Q: What surface does this minibinder cover on its target, a Ysc84 actin-binding domain-containing protein from Pseudomonadota?

The target: MKAQPGNTRRLLMPTILGAALGLAACAGQPTRDETQARVDAAKVTLDNFVRDPDMTWFRQHVGQARAVLISPQIVQAGFIVGGSGGSAVLIARRDNAWAGPAFYRIAAGSVGLQAGAQASEMVALVMTEKGLNSLLSTTFKLGADVSVAAGPVGAGTGAPLNADMLVYTRSKGLYGGLNLDGTVISVDDGRNHAYYGVGTTPVDILVTRSVSNPHGQTLARVASNAVSGDPGDQ

The starting binder: SEEKERFKKRLAEIKAKDAETGDWDKYLEQLFKFFDDLEKFPYADALEMLEGNPAVILMYAGDNGMSLEELKEKARKE

A: Mostly strands. Binder helix 2 lies across target Arg105, Ala107, Val184 and Ser186, while helix 4 covers target Val75 to Ala77 and reaches Arg38. All structures and binding effects here are computed from modelled interfaces, not measured.

Q: The first step changes binder leucine 28 to glycine and glutamate 39 to aspartate. What happens?

A: The pair is predicted to be neutral, so the start remains the best design so far. Gly28 gives up leucine's packing on target Ala107 and Val184. The shorter Asp39 loses a salt bridge to target Arg191, but gains a backbone hydrogen bond with target Ala27 and rests against target Gly28. Gains may offset losses.

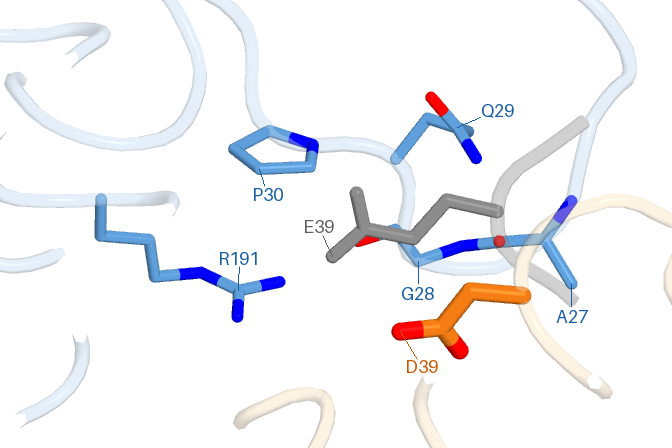
Binder glutamate 39 (gray) to aspartate (orange), with target Ala27, Gly28 and Arg191 in blue. Dashes in these pictures mark polar contacts in a single prediction; only those that persist from model to model count as bonds in the text.

Q: What about aspartate 25 to alanine with aspartate 63 to valine?

A: This step is predicted to be beneficial, and both replacements are kept. The aspartates form salt bridges with target Lys141 and Arg105, respectively, whereas Ala25 and Val63 simply pack against those residues. Lysine and arginine have long hydrocarbon stems, which may suit small nonpolar partners.

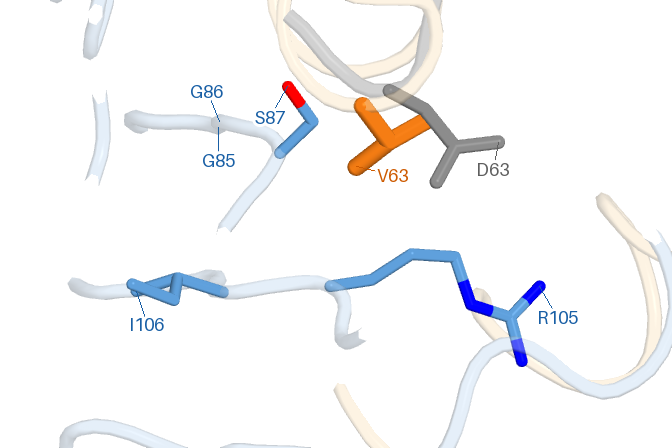
Binder aspartate 63 to valine, beside target Gly86, Ser87 and Arg105.

Q: And leucine 28 to tyrosine with valine 63 to tyrosine?

A: Together they are predicted to be strongly deleterious and are dropped. Leu28 sits on target Ala107, Ala108 and Val184, and Val63 on target Arg105. The variant cannot be placed reliably, so crowding by the rings is only a possible explanation.

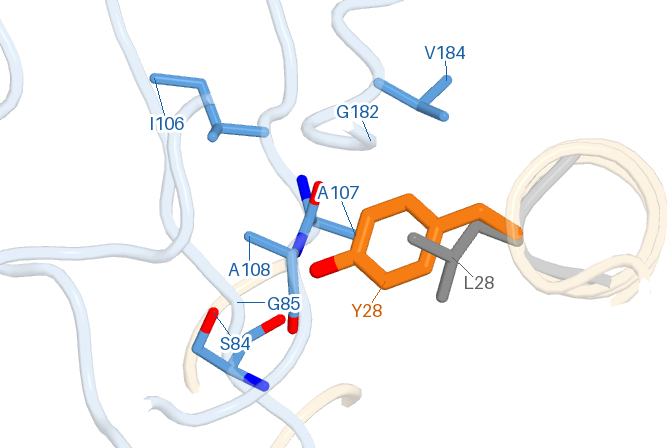
Binder leucine 28 to tyrosine, overlaid on the earlier pose near target Ala107, Ala108 and Val184.

Q: How does alanine 19 to leucine fare?

A: It is predicted to be neutral, so alanine stays. Neither side chain at this helix 1 position keeps steady contact with the target, which probably explains the indifference.

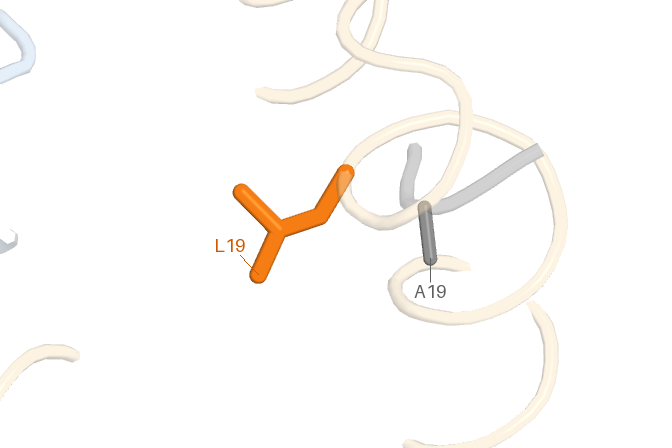
Binder alanine 19 to leucine, with the old binder overlaid on the new pose and no target residue close enough to draw.

Q: What comes of phenylalanine 41 to tryptophan plus asparagine 64 to aspartate?

A: A strongly deleterious effect is predicted, and neither is kept. Phe41, in a binder loop, only grazes the target, while Asn64 hydrogen-bonds to target Arg191 and, through its backbone, to target Arg38. No dependable arrangement emerges for the variant, leaving it unclear whether the bigger ring or the new charge is responsible.

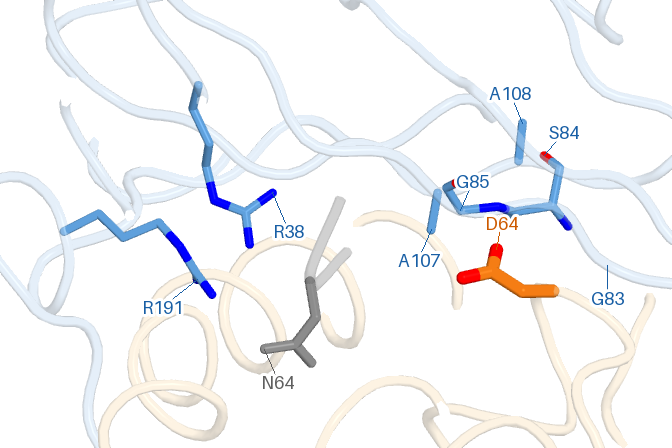
Binder asparagine 64 to aspartate, overlaid on the earlier pose near target Arg38 and Arg191.

Q: Suppose the step is alanine 25 to arginine and valine 63 to arginine?

A: That is predicted to be strongly deleterious, so Ala25 and Val63 remain. Their target partners, Lys141 and Arg105, are both positive. Repulsion of the incoming arginines is plausible, although the modelled complex is too uncertain to show it.

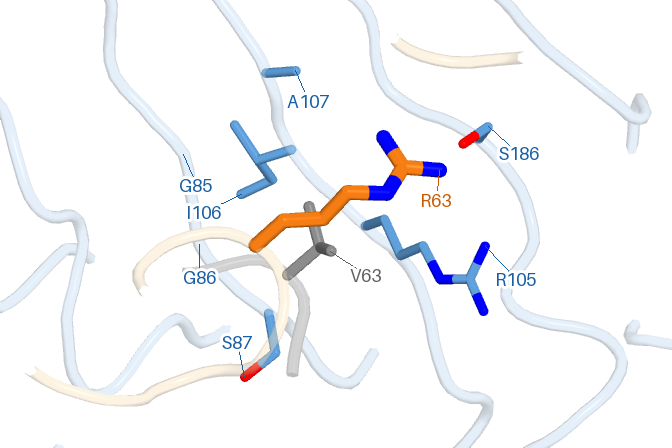
Binder valine 63 to arginine, with target Ser87, Arg105 and Ser186.

Q: What does phenylalanine 32 to tryptophan do alone?

A: It is predicted to be highly deleterious and is discarded. From helix 2, Phe32 covers target Arg105, Ile106, Ala107, Val184 and Ser186. With tryptophan the binder finds no convincing placement, suggesting that this patch cannot accommodate the larger double ring.

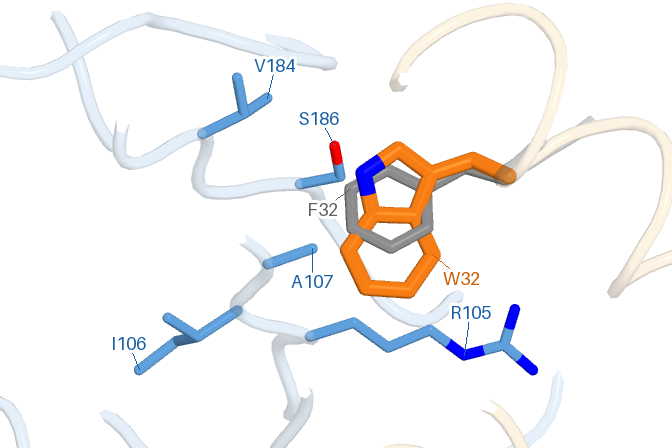
Binder phenylalanine 32 to tryptophan, among target Arg105, Ala107 and Val184.

Q: How about glutamate 29 to glutamine and asparagine 64 to glutamine?

A: These are predicted to be beneficial as a pair, and they join Ala25 and Val63 in the best design so far. Gln29 still packs against target Thr139 but loses the salt bridge to target Lys141. Gln64 keeps the backbone hydrogen bond to target Arg38 and loses the bond to target Arg191. Meanwhile, binder Glu39 and Tyr43 gain packing on the target loop around Gly28. That may outweigh the lost polar contacts, but neither replacement can be credited separately.

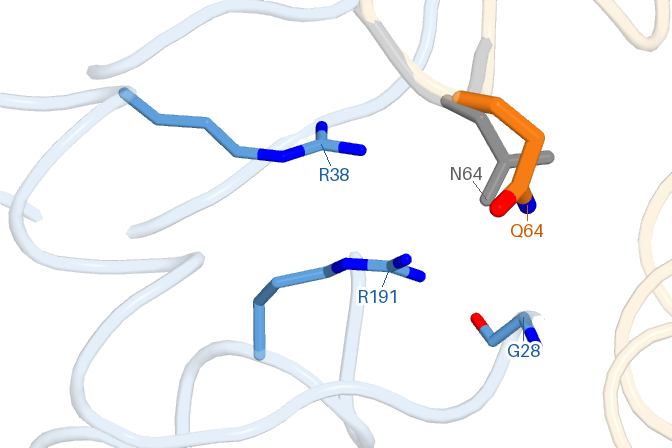
Binder asparagine 64 to glutamine, with target Gly28, Arg38 and Arg191.

Q: On that design, what of phenylalanine 32 to tryptophan with lysine 40 to arginine?

A: The combination is predicted to be strongly deleterious and is set aside. Lys40 only brushes target Gln29, whereas Phe32 packs on the strands and makes a backbone hydrogen bond to target Arg105. The variant has no trustworthy pose, and tryptophan is the likelier cause, given its effect alone.

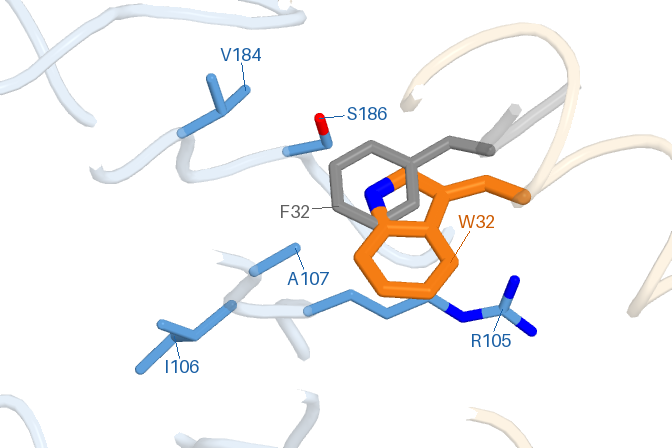
Binder phenylalanine 32 to tryptophan, facing target Arg105, Ile106 and Ser186.

Q: And phenylalanine 32 to glutamate with leucine 58 to phenylalanine?

A: This step is predicted to be severely deleterious, so neither carries forward. Glutamate puts a charge where a ring covered target Ile106 and Ala107, and phenylalanine adds bulk where Leu58 meets target Val75, Gln76 and Ala77. Either could disturb packing, but the new contacts cannot be modelled with confidence.

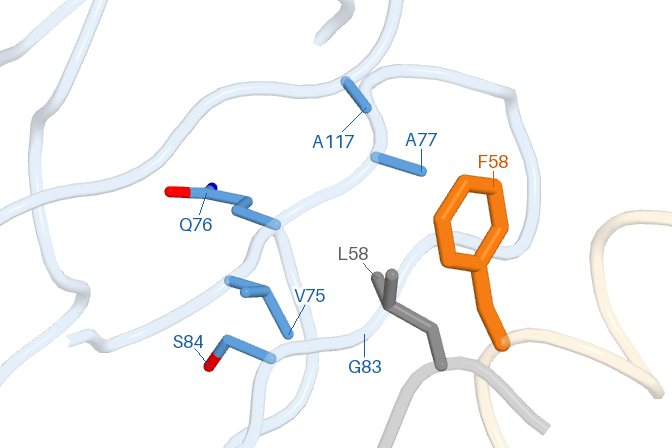
Binder leucine 58 to phenylalanine, overlaid on the earlier pose by target Val75, Gln76 and Ala77.

Q: What follows from changing alanine 25 to aspartate, its starting identity?

A: The reversal is predicted to be deleterious, and alanine stays. Aspartate keeps the packing on target Lys141 and restores the salt bridge, so the contacts alone do not explain the result. Perhaps stripping water from the carboxylate costs more than the bridge repays.

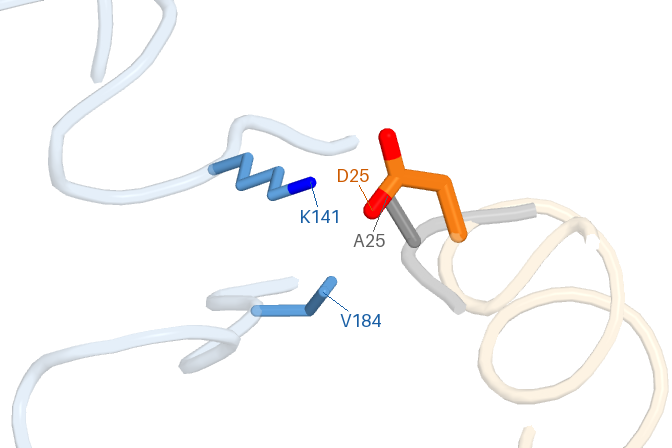
Binder alanine 25 to aspartate, with target Lys141 and Val184.

Q: How do phenylalanine 32 to methionine and phenylalanine 41 to tyrosine compare?

A: They are predicted to be strongly deleterious and are not adopted. Met32 reaches target Arg105, Ile106 and Ala107, but loses the packing on Ser186 and the backbone bond to Arg105. Tyr41, like phenylalanine, hardly meets the target. Binder Glu39 also loses contacts with the target loop and lies near the like-charged target Asp188. A flexible chain replacing the flat ring may unsettle helix 2, though this step does not isolate it.

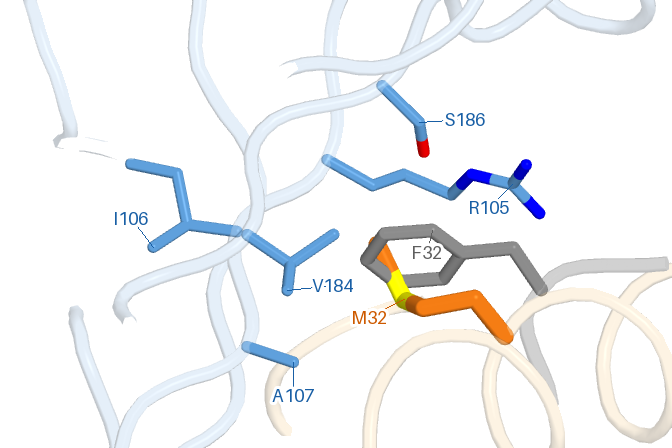
Binder phenylalanine 32 to methionine, with target Arg105, Ala107 and Ser186.

Q: What about phenylalanine 32 to tyrosine with valine 63 to leucine?

A: The prediction is strongly deleterious, leaving the best design so far unchanged. Tyr32 hydrogen-bonds to the backbone of target Arg105, Ala107 and Val184, but no longer packs on Ile106. Leu63 retains valine's contacts and adds target Gly86. Elsewhere, binder Gln29 and Glu39 lose packing. The larger side chains may shift the fit in a way that extra hydrogen bonds cannot repay.

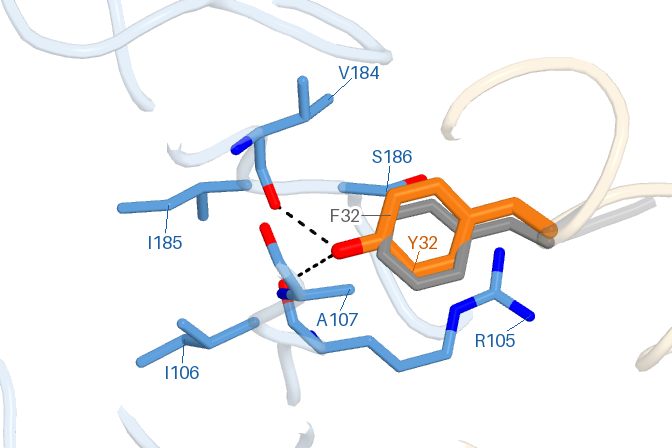
Binder phenylalanine 32 to tyrosine, with target Arg105, Ile106, Ala107 and Val184.

Q: And leucine 58 to alanine?

A: This replacement is predicted to be beneficial and is kept. Alanine touches the same target residues as leucine: Val75, Gln76 and Ala77. In addition, binder Met59 now packs on target Ser84, and binder Leu68, in helix 5, on target Val75 and Ala117. The smaller side chain probably lets its neighbours settle closer.

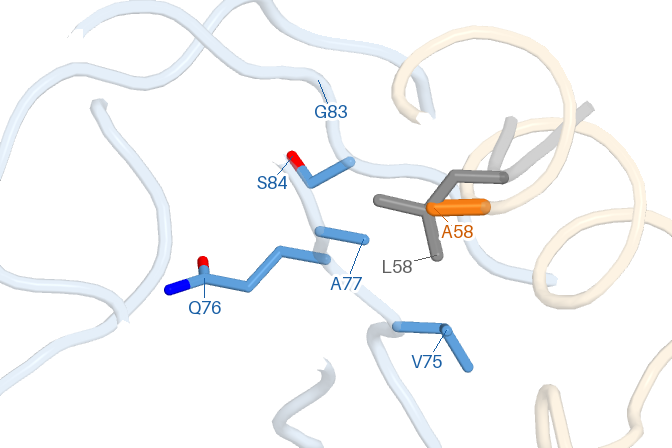
Binder leucine 58 to alanine, with target Val75, Gln76, Ala77 and Ser84.

Q: What happens with alanine 58 to tyrosine and leucine 68 to methionine?

A: The pair is predicted to be deleterious and is dropped. Tyr58 keeps alanine's contacts and reaches target Ala117, but Met68 loses that residue and only skims target Val75. The ring may displace helix 5, or methionine may simply fit less well.

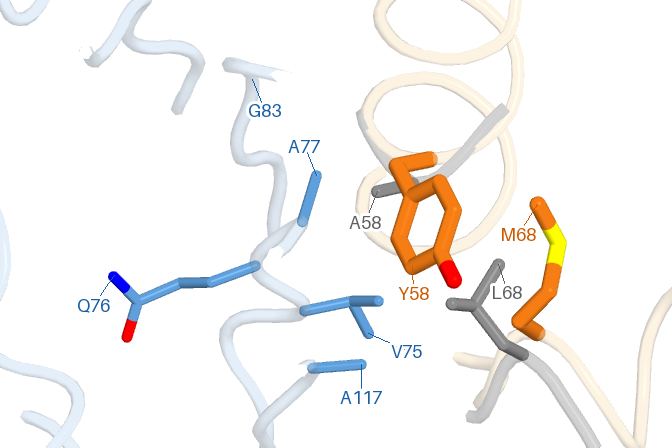
Binder alanine 58 to tyrosine and leucine 68 to methionine, with target Val75, Ala77 and Ala117.

Q: Which design is best overall?

A: The one carrying Ala25, Gln29, Ala58, Val63 and Gln64: SEEKERFKKRLAEIKAKDAETGDWAKYLQQLFKFFDDLEKFPYADALEMLEGNPAVIAMYAGVQGMSLEELKEKARKE

It is predicted to bind far better than the start, and its interface is modelled with confidence.

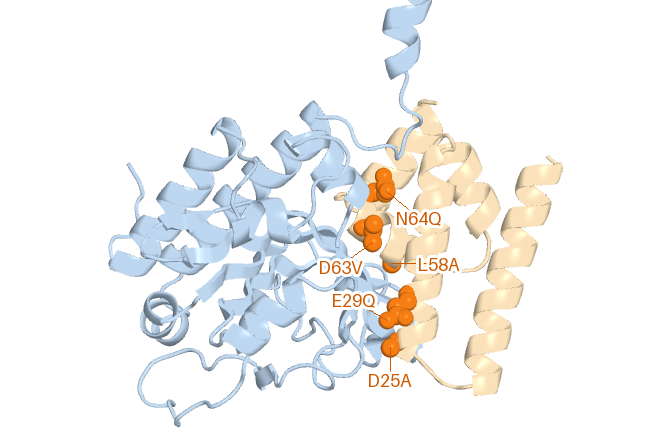
The final complex, with the target pale blue, the binder pale orange and side chains that differ from the start as orange spheres.

Q: What does this target want from a binder?

A: The predictions favor close, mostly nonpolar packing on its strands. On binder helix 2, that means phenylalanine at 32 over target Arg105 to Ala107, with Leu28 alongside, alanine rather than aspartate at 25, and glutamine at 29. On helix 4 they favor alanine at 58, valine at 63 and glutamine at 64, with Met59 and helix 5's Leu68 extending the contact. The evidence for 29, 63 and 64 comes only from paired replacements. Binder Asp36 and Glu39 retain salt bridges to target Arg105 and Arg191.

The predictions disfavor tryptophan at 32 and, from paired steps, other departures from phenylalanine there, bulky residues at 58 or 63, and arginines facing target Lys141 and Arg105. An added salt bridge or hydrogen bond does not by itself ensure better predicted binding.